# Fitting a helical minibinder to an integron gene cassette protein

A tryptophan set in a loop, near a tyrosine and beside a group of strands rich in charged residues, marks this site on an integron gene cassette protein from Alphaproteobacteria.

The target sequence, possibly one domain of the protein: MNRSQSNAVFSANVVAIPAASARLMVFEPCHGWREAVMNRLEELVRLEFGWDGYRGVPVTLENATFALRMLEAVCGPNAEAPQIVPGASGDLQIEWHSLKGDIELHVRGPNSVHAWRHLVGKVEDGDNLELTNDFSAVAAWVKEQTEPNLAPATAAA

The starting 66-residue minibinder: SLDGLRQALYSLLAFYPGMSPEDERAIREYLEHLTDDEEEIEAFLDRLSDYRLRRRIRRYWDEYGQ

The predicted pose of the binder on its target:
């Protein structure tokens, strides 16, 4: 009569998130941008048709998924969470604005990204790149312009 | 096409962070009289006070307006 326990088996991969995960969450500020980004992308893929007052479509799942993977490659643990703005055609913009300048990424599709950054005091044209797979330049921009750190050694002079 | 430009401008009105009321009004007025005339596009862009917004709309024009 007590033998009906536990045979409806979940595989071990269903069990998940033990005390070790809780300890890692003590360092959550290092990964706070990821949760904010995921929540925002979920909102954007769920937009209604016509969200823009015209014929806007939601951000595509392909673009949202790619954007998250790209951000995992360009944001260090201390990176400021970007602002994310939908485009009308399933595309999106990812932006950082700080006292040092601006970074804007336009995700047109997976592996089709226009990257722009502007540094305060420089010409408005900024630096422009067309990127597919290697986002290391953007990672460097994000670290330089948006991470809280003391001025570089040169600025300390 | 102008239809793509129209869609892009509406998305800015919905989600562009920190758009001033003056810039919003300029975009809405341009949308009422949407045109592919380059002189009118330049005049419209000159009304915008936010240079990032101008840059973004210029890129949309290059991508969708021609």
């Amino acid at each position: 009569m007590n033998r009906s326990q536990s045979n409806a088996v979940f595989s071990a991969n269903v069990v998940a998130i033990p005390a070790a995960s809780a300890r890692l969450m003590v360092f959550e500020p290092c990964h706070g941008w990821r949760e904010a980004v995921m929540n925002r992308l979920e909102e954007l893929v769920r937009l209604e048709f016509g969200w823009d007052g015209y014929r806007g479509v939601p951000v595509t799942l392909e673009n949202a998924t790619f954007a998250l993977r790209m951000l995992e490659a360009v944001c260090g643990p201390n990176a400021e969470a970007p602002q994310i703005v939908p485009g009308a055609s399933g595309d999106l913009q990812i932006e950082w604005h700080s006292l040092k300048g601006d970074i804007e990424l336009h995700v047109r599709g997976p592996n089709s990204v226009h990257a722009w950054r502007h540094l305060v005091g420089k010409v408005e044209d900024g630096d422009n790149l067309e990127l597919t797979n290697d986002f290391s330049a953007v990672a460097a921009w994000v670290k330089e312009q948006t991470e809280p750190n003391l001025a570089p050694a040169t600025a300390a002079a | 096409s102008l239809d793509g430009l129209r869609q892009a401008l509406y998305s800015l009105l919905a989600f562009y962070p920190g758009m001033s009321p003056e810039d919003e009004r300029a975009i809405r007025e341009y949308l009422e009289h949407l045109t592919d005339d380059e002189e009118e596009i330049e005049a419209f862009l000159d009304r915008l006070s936010d240079y990032r917004l101008r840059r973004r709309i210029r890129r949309y024009w290059d991508e969708y307006g021609q």

Every structure, gain and loss described here was computed rather than measured. The starting design had no reliably predicted position on the target. Each variant was made from the best design so far and compared with it, and edits always refer to the binder.

## Helix 1 and the target's loops

The first edit, D3Y, replaced a helix 1 aspartate whose contacts were unknown. Carrying D3Y, the binder was predicted to bind worse than the starting design. It still lacked a reliable placement, so no contact explained the loss, and D3 stayed.

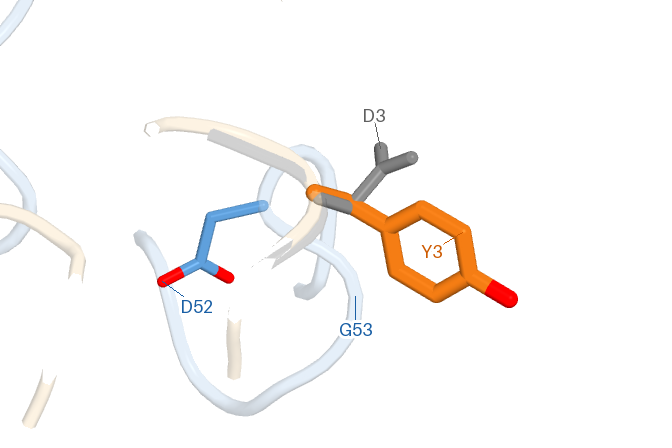
D3Y near target D52 and G53, with the old binder overlaid on the new pose, the old side chain gray, the new one orange and target residues blue. The close-ups each come from a single predicted structure, whose polar contacts are dashed; the text goes by what most predictions agree on, which may be fewer bonds.

D3E and S11A changed helix 1 of the same unplaced design. The computed binding call was a large gain, and both edits were kept. The binder now had a defined pose: E3 hydrogen-bonded to target Y54 and formed a salt bridge with target R55, while A11 packed against target W51 and A88. Glutamate's longer reach and alanine's small, nonpolar, helix-favoring side chain could each have helped, but neither edit was tested alone.

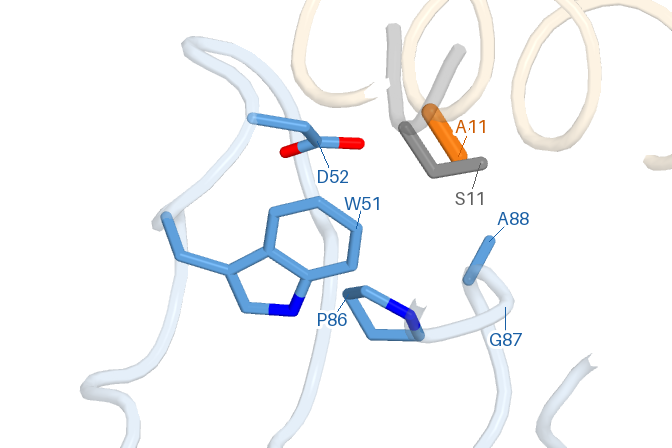
S11A beside target W51, P86 and A88.

E3A removed the glutamate that engaged target Y54 and R55, and P17A replaced a loop proline that grazed target Q83. The variant was expected to bind far more weakly than the best design so far. It could not be placed reliably and was dropped. Losing the carboxylate was a plausible cause, though a more flexible loop may have contributed.

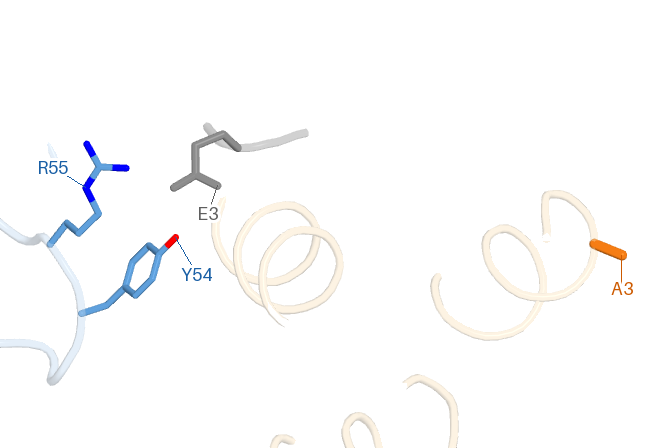
E3A near target Y54 and R55, overlaid on the earlier pose.

## Helix 4 and the target's strands

Y51T, R55L and R59N came together in helix 4. Binder Y51 had hydrogen-bonded to target D102 and H118 and packed on W116, H118 and E124. Binder R55 had paired with target E104 and rested on W116, while binder R59 had contacted target H106 and H114. Predicted binding trailed far behind the best design so far. The pose became uncertain and the variant was discarded, with shorter side chains and lost charge both possible causes.

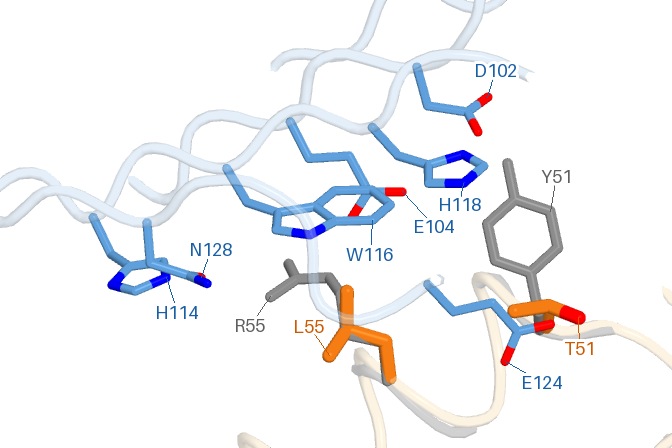
Y51T and R55L near target D102, E104, W116 and H118, overlaid on the earlier pose.

R52L altered an arginine that hydrogen-bonded to target H97 and packed against H97 and D102. In the prediction, it rendered the binder far less potent at binding the target. No dependable pose remained, and R52 was retained. Leucine, shorter and unable to hydrogen-bond through its side chain, probably suited this polar, acidic patch poorly.

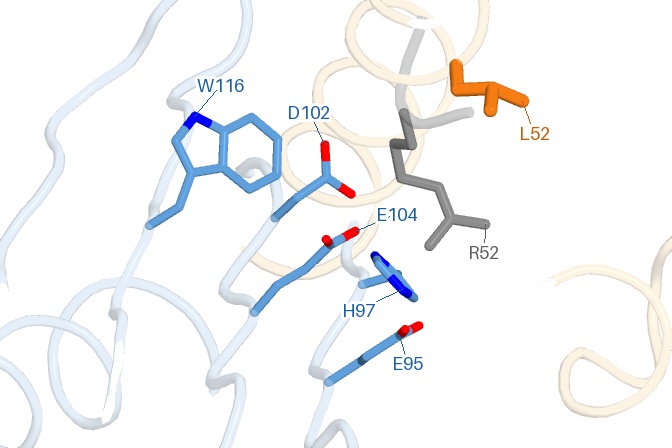
R52L near target H97, D102 and E104, overlaid on the earlier pose.

R6Y and Y10I changed helix 1 residues that packed on target Y54, while R56S removed an arginine salt-bridged to target E95 and E104. The model expected binding to fall sharply. The complex became uncertain, and the edits were set aside. With both helices disturbed, no single edit could be blamed.

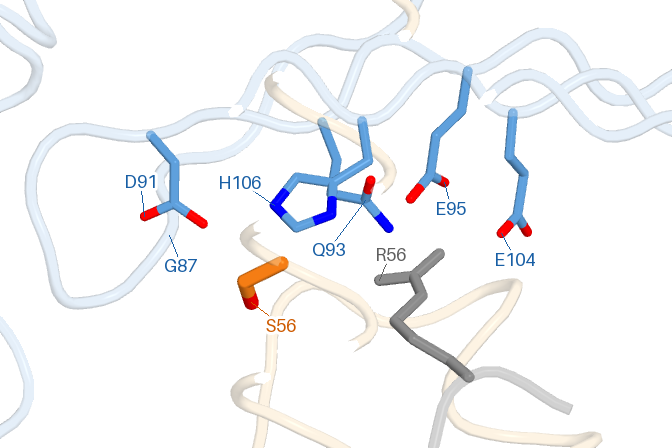
R56S near target Q93, E95 and E104, overlaid on the earlier pose.

A11L enlarged the alanine against target W51 and A88, R55L replaced the arginine at target E104 and W116, and Y60D changed a tyrosine with no consistent target contact. Carrying these edits, the binder was predicted to bind much worse. It lost its defined placement, and none was kept. Crowding at position 11, a missing salt bridge or added negative charge could each have been responsible.

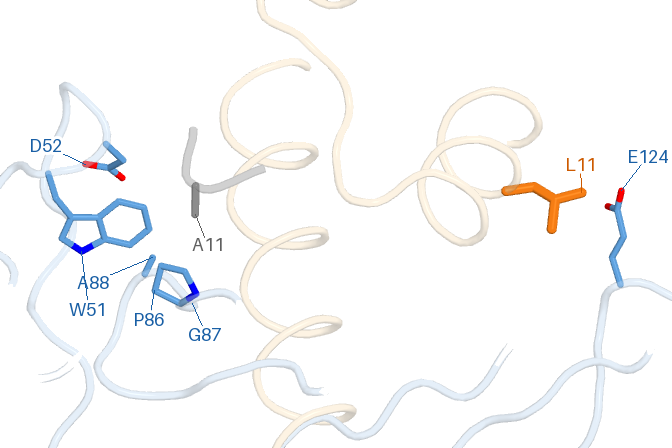
A11L near target W51, P86 and A88, overlaid on the earlier pose.

R56Y changed only the arginine that bridged target E95 and E104. The computed binding call was a large loss. With no reliable pose for the variant, R56 stayed. Tyrosine offered bulk and a hydroxyl, but the paired carboxylates probably called for a long, positively charged partner.

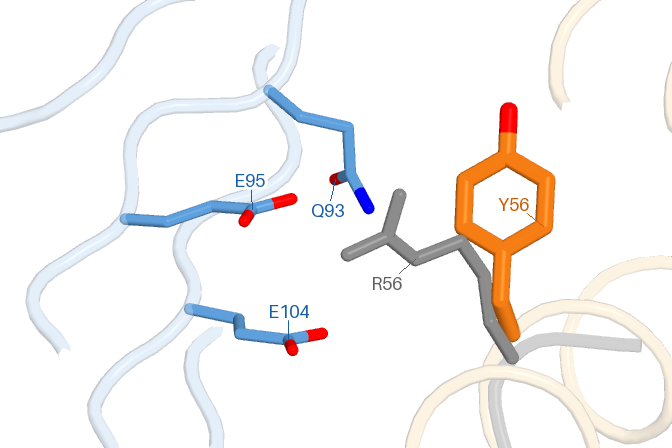
R56Y near target Q93, E95 and E104, overlaid on the earlier pose.

Y10F removed the hydroxyl from a ring packed on target Y54, A14K lengthened a residue against target W51 and D52, and R56N replaced the arginine at target E95 and E104. The variant was predicted to show far weaker binding. It had no settled position and was dropped. The loss fitted a need for arginine at position 56, although the helix 1 edits may also have mattered.

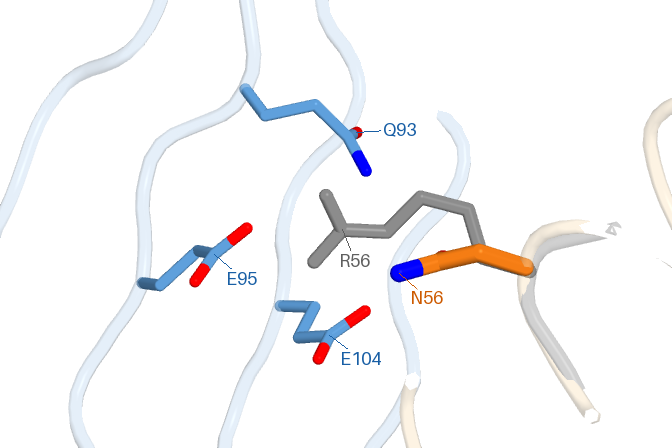
R56N near target Q93, E95 and E104, overlaid on the earlier pose.

R59Y replaced an arginine that hydrogen-bonded to target H106 and packed on H114, close to the positive charge of target R108. Modelled binding far surpassed that of the best design so far, and the edit was carried forward. Y59 hydrogen-bonded to target H106 and R108 and packed on H106 and H114, although binder Y51 lost its packing on target W116. The neutral ring likely relieved charge repulsion while fitting well against the histidines.

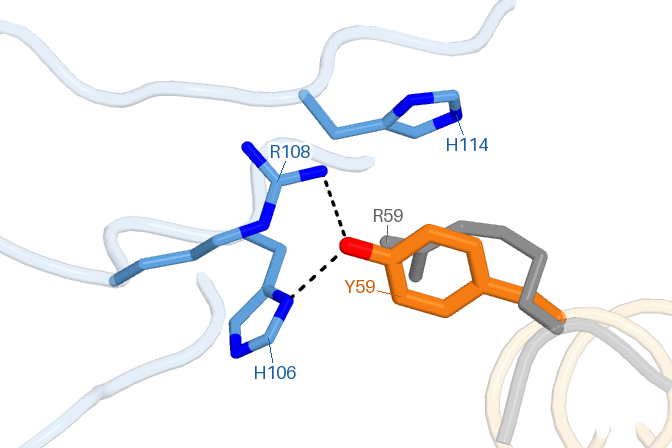
R59Y among target H106, R108 and H114.

## The contacts around target Y54

E3Q and R6Y changed residues that both packed on target Y54, with E3 also hydrogen-bonding to it. A11P accompanied them, at the contact with target W51 and A88. Together they rendered the binder far less potent in the prediction. The pose was no longer dependable, and the edits were rejected. Proline could have distorted helix 1, but its effect was not isolated.

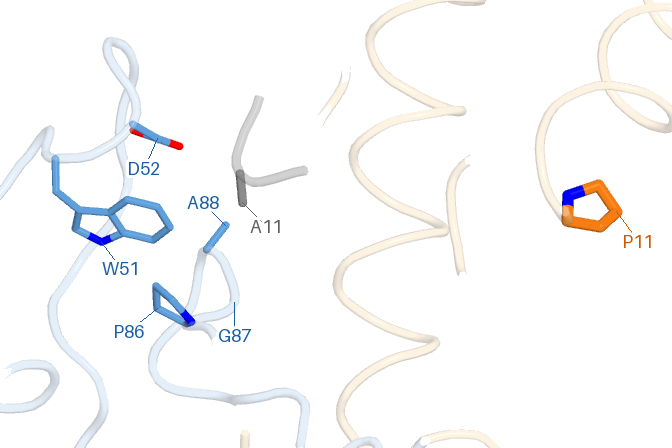
A11P near target W51, P86 and A88, overlaid on the earlier pose.

E3T and Y10F altered neighbors of target Y54, while R52F replaced an arginine contacting target H97, D102 and E104. The model expected binding to fall steeply. The binder adopted a different pose, in which none of the new residues held a consistent contact, and the variant was discarded. Removing polar groups from both helices may have left too little to fix the original orientation.

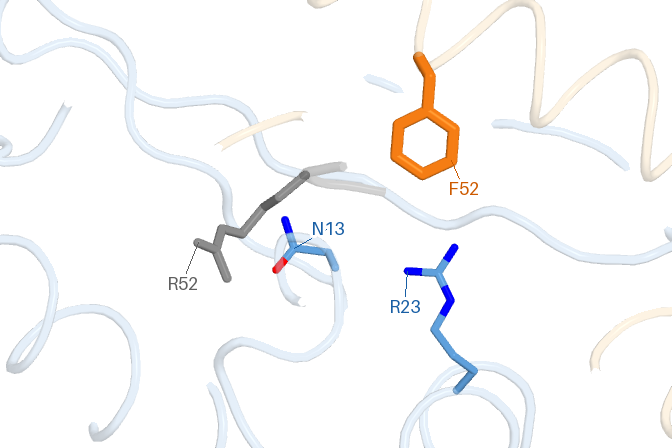
R52F near target N13 and R23, with the old binder overlaid on the new pose.

## The patch around target P86

F15Y added a hydroxyl to a helix 1 phenylalanine packed against target W51, V85 and P86. Carrying it, the binder was predicted to bind far worse. No reliable placement was found, and F15 stayed. The longer, polar-tipped side chain probably fitted this nonpolar patch poorly.

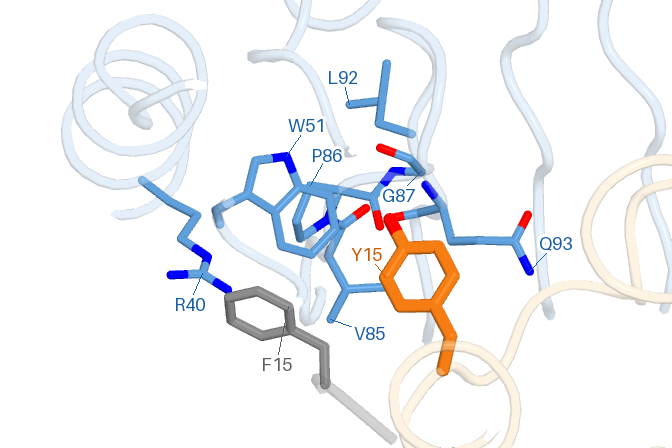
F15Y near target W51, V85 and P86, overlaid on the earlier pose.

A8Y enlarged an alanine that brushed target A88, F15E put a charge at the contact with target W51, V85 and P86, and R56K replaced the arginine at target Q93, E95 and E104. The computed binding call was a large loss, and the edits were dropped. The pose shifted, leaving Y8 and E15 without stable contacts and K56 paired only with target E95. Binder E3, R6 and Y10 lost contacts with target Y54, although binder S1 gained one. Helix 1 had apparently been dislodged, perhaps by the added bulk or charge.

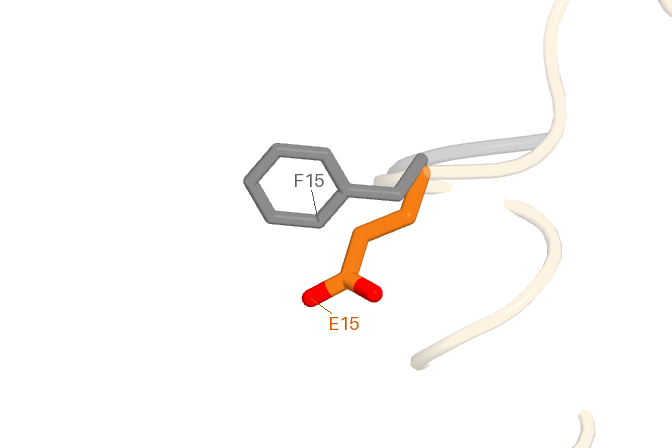
F15E, with the old binder overlaid on the new pose and no target residue close enough to draw.

A8S changed the alanine near target A88, F15M replaced the ring against target W51, V85 and P86, and Y51K replaced a tyrosine contacting target D102, H118 and E124. The variant was expected to bind more strongly than the best design so far, and all three edits were kept. M15 packed on target W51 and P86, while S8 only brushed target A88 and K51 only brushed target E124.

Elsewhere, binder Y10 gained packing on target D52, and binder Y60 hydrogen-bonded to target Q93. Binder R52 lost its hydrogen bond to target H97 and moved its salt bridge from E104 to D102. Flexible methionine may have let the interface settle, but the credit belonged to the combination.

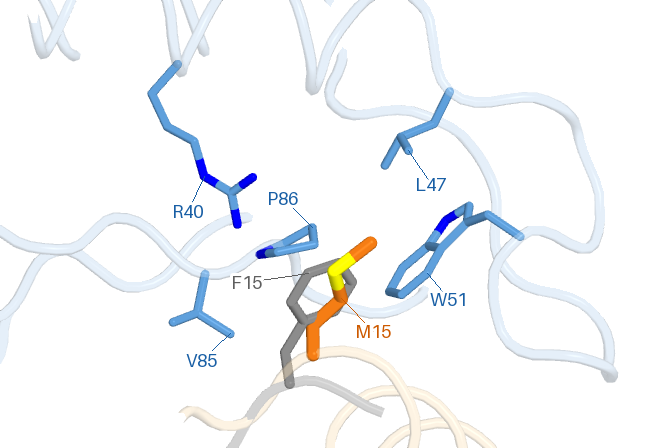
F15M beside target L47, W51, V85 and P86.

M15Y replaced the methionine packed on target W51 and P86. Predicted binding trailed that of the best design so far, and M15 was retained. Y15 packed on target V85 and P86 but no longer on W51. Tyrosine had now fared worse than both phenylalanine and methionine, suggesting a preference for a nonpolar side chain that could lie against the tryptophan.

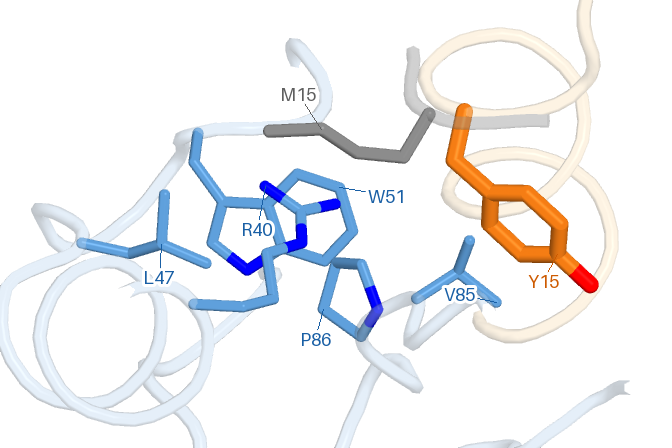
M15Y beside target W51, V85 and P86.

## What the target asks of a binder

The best design overall carried D3E, A8S, S11A, F15M, Y51K and R59Y. It had a confidently modelled interface and was predicted to bind far better than the start.

Its sequence: SLEGLRQSLYALLAMYPGMSPEDERAIREYLEHLTDDEEEIEAFLDRLSDKRLRRRIRYYWDEYGQ

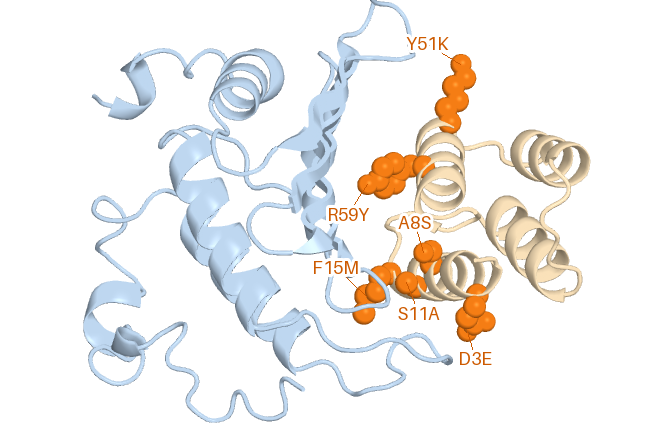
The whole final complex, with the target pale blue, the binder pale orange and side chains that differ from the start as orange spheres.

On helix 1, the predictions favored glutamate at position 3 for target Y54 and R55, with binder R6, Q7 and Y10 also packing on Y54. Against target W51, they favored small residues at positions 11 and 14 and a nonpolar one, such as methionine, at 15. Support for positions 3, 11 and 14 came mainly from combined edits.

On helix 4, they favored arginines at 52 and 56 facing target D102, E95 and E104, with less direct evidence for binder R55 at target E104 and W116. Position 59 was best served by a neutral tyrosine among target H106, R108 and H114. Binder Y60, E63 and Y64 added polar contacts with target Q93, R108 and D91, respectively.

The predictions argued against stripping positive charge from the residues facing the acidic strands, placing it at position 59 beside target R108, or putting tyrosine at position 15.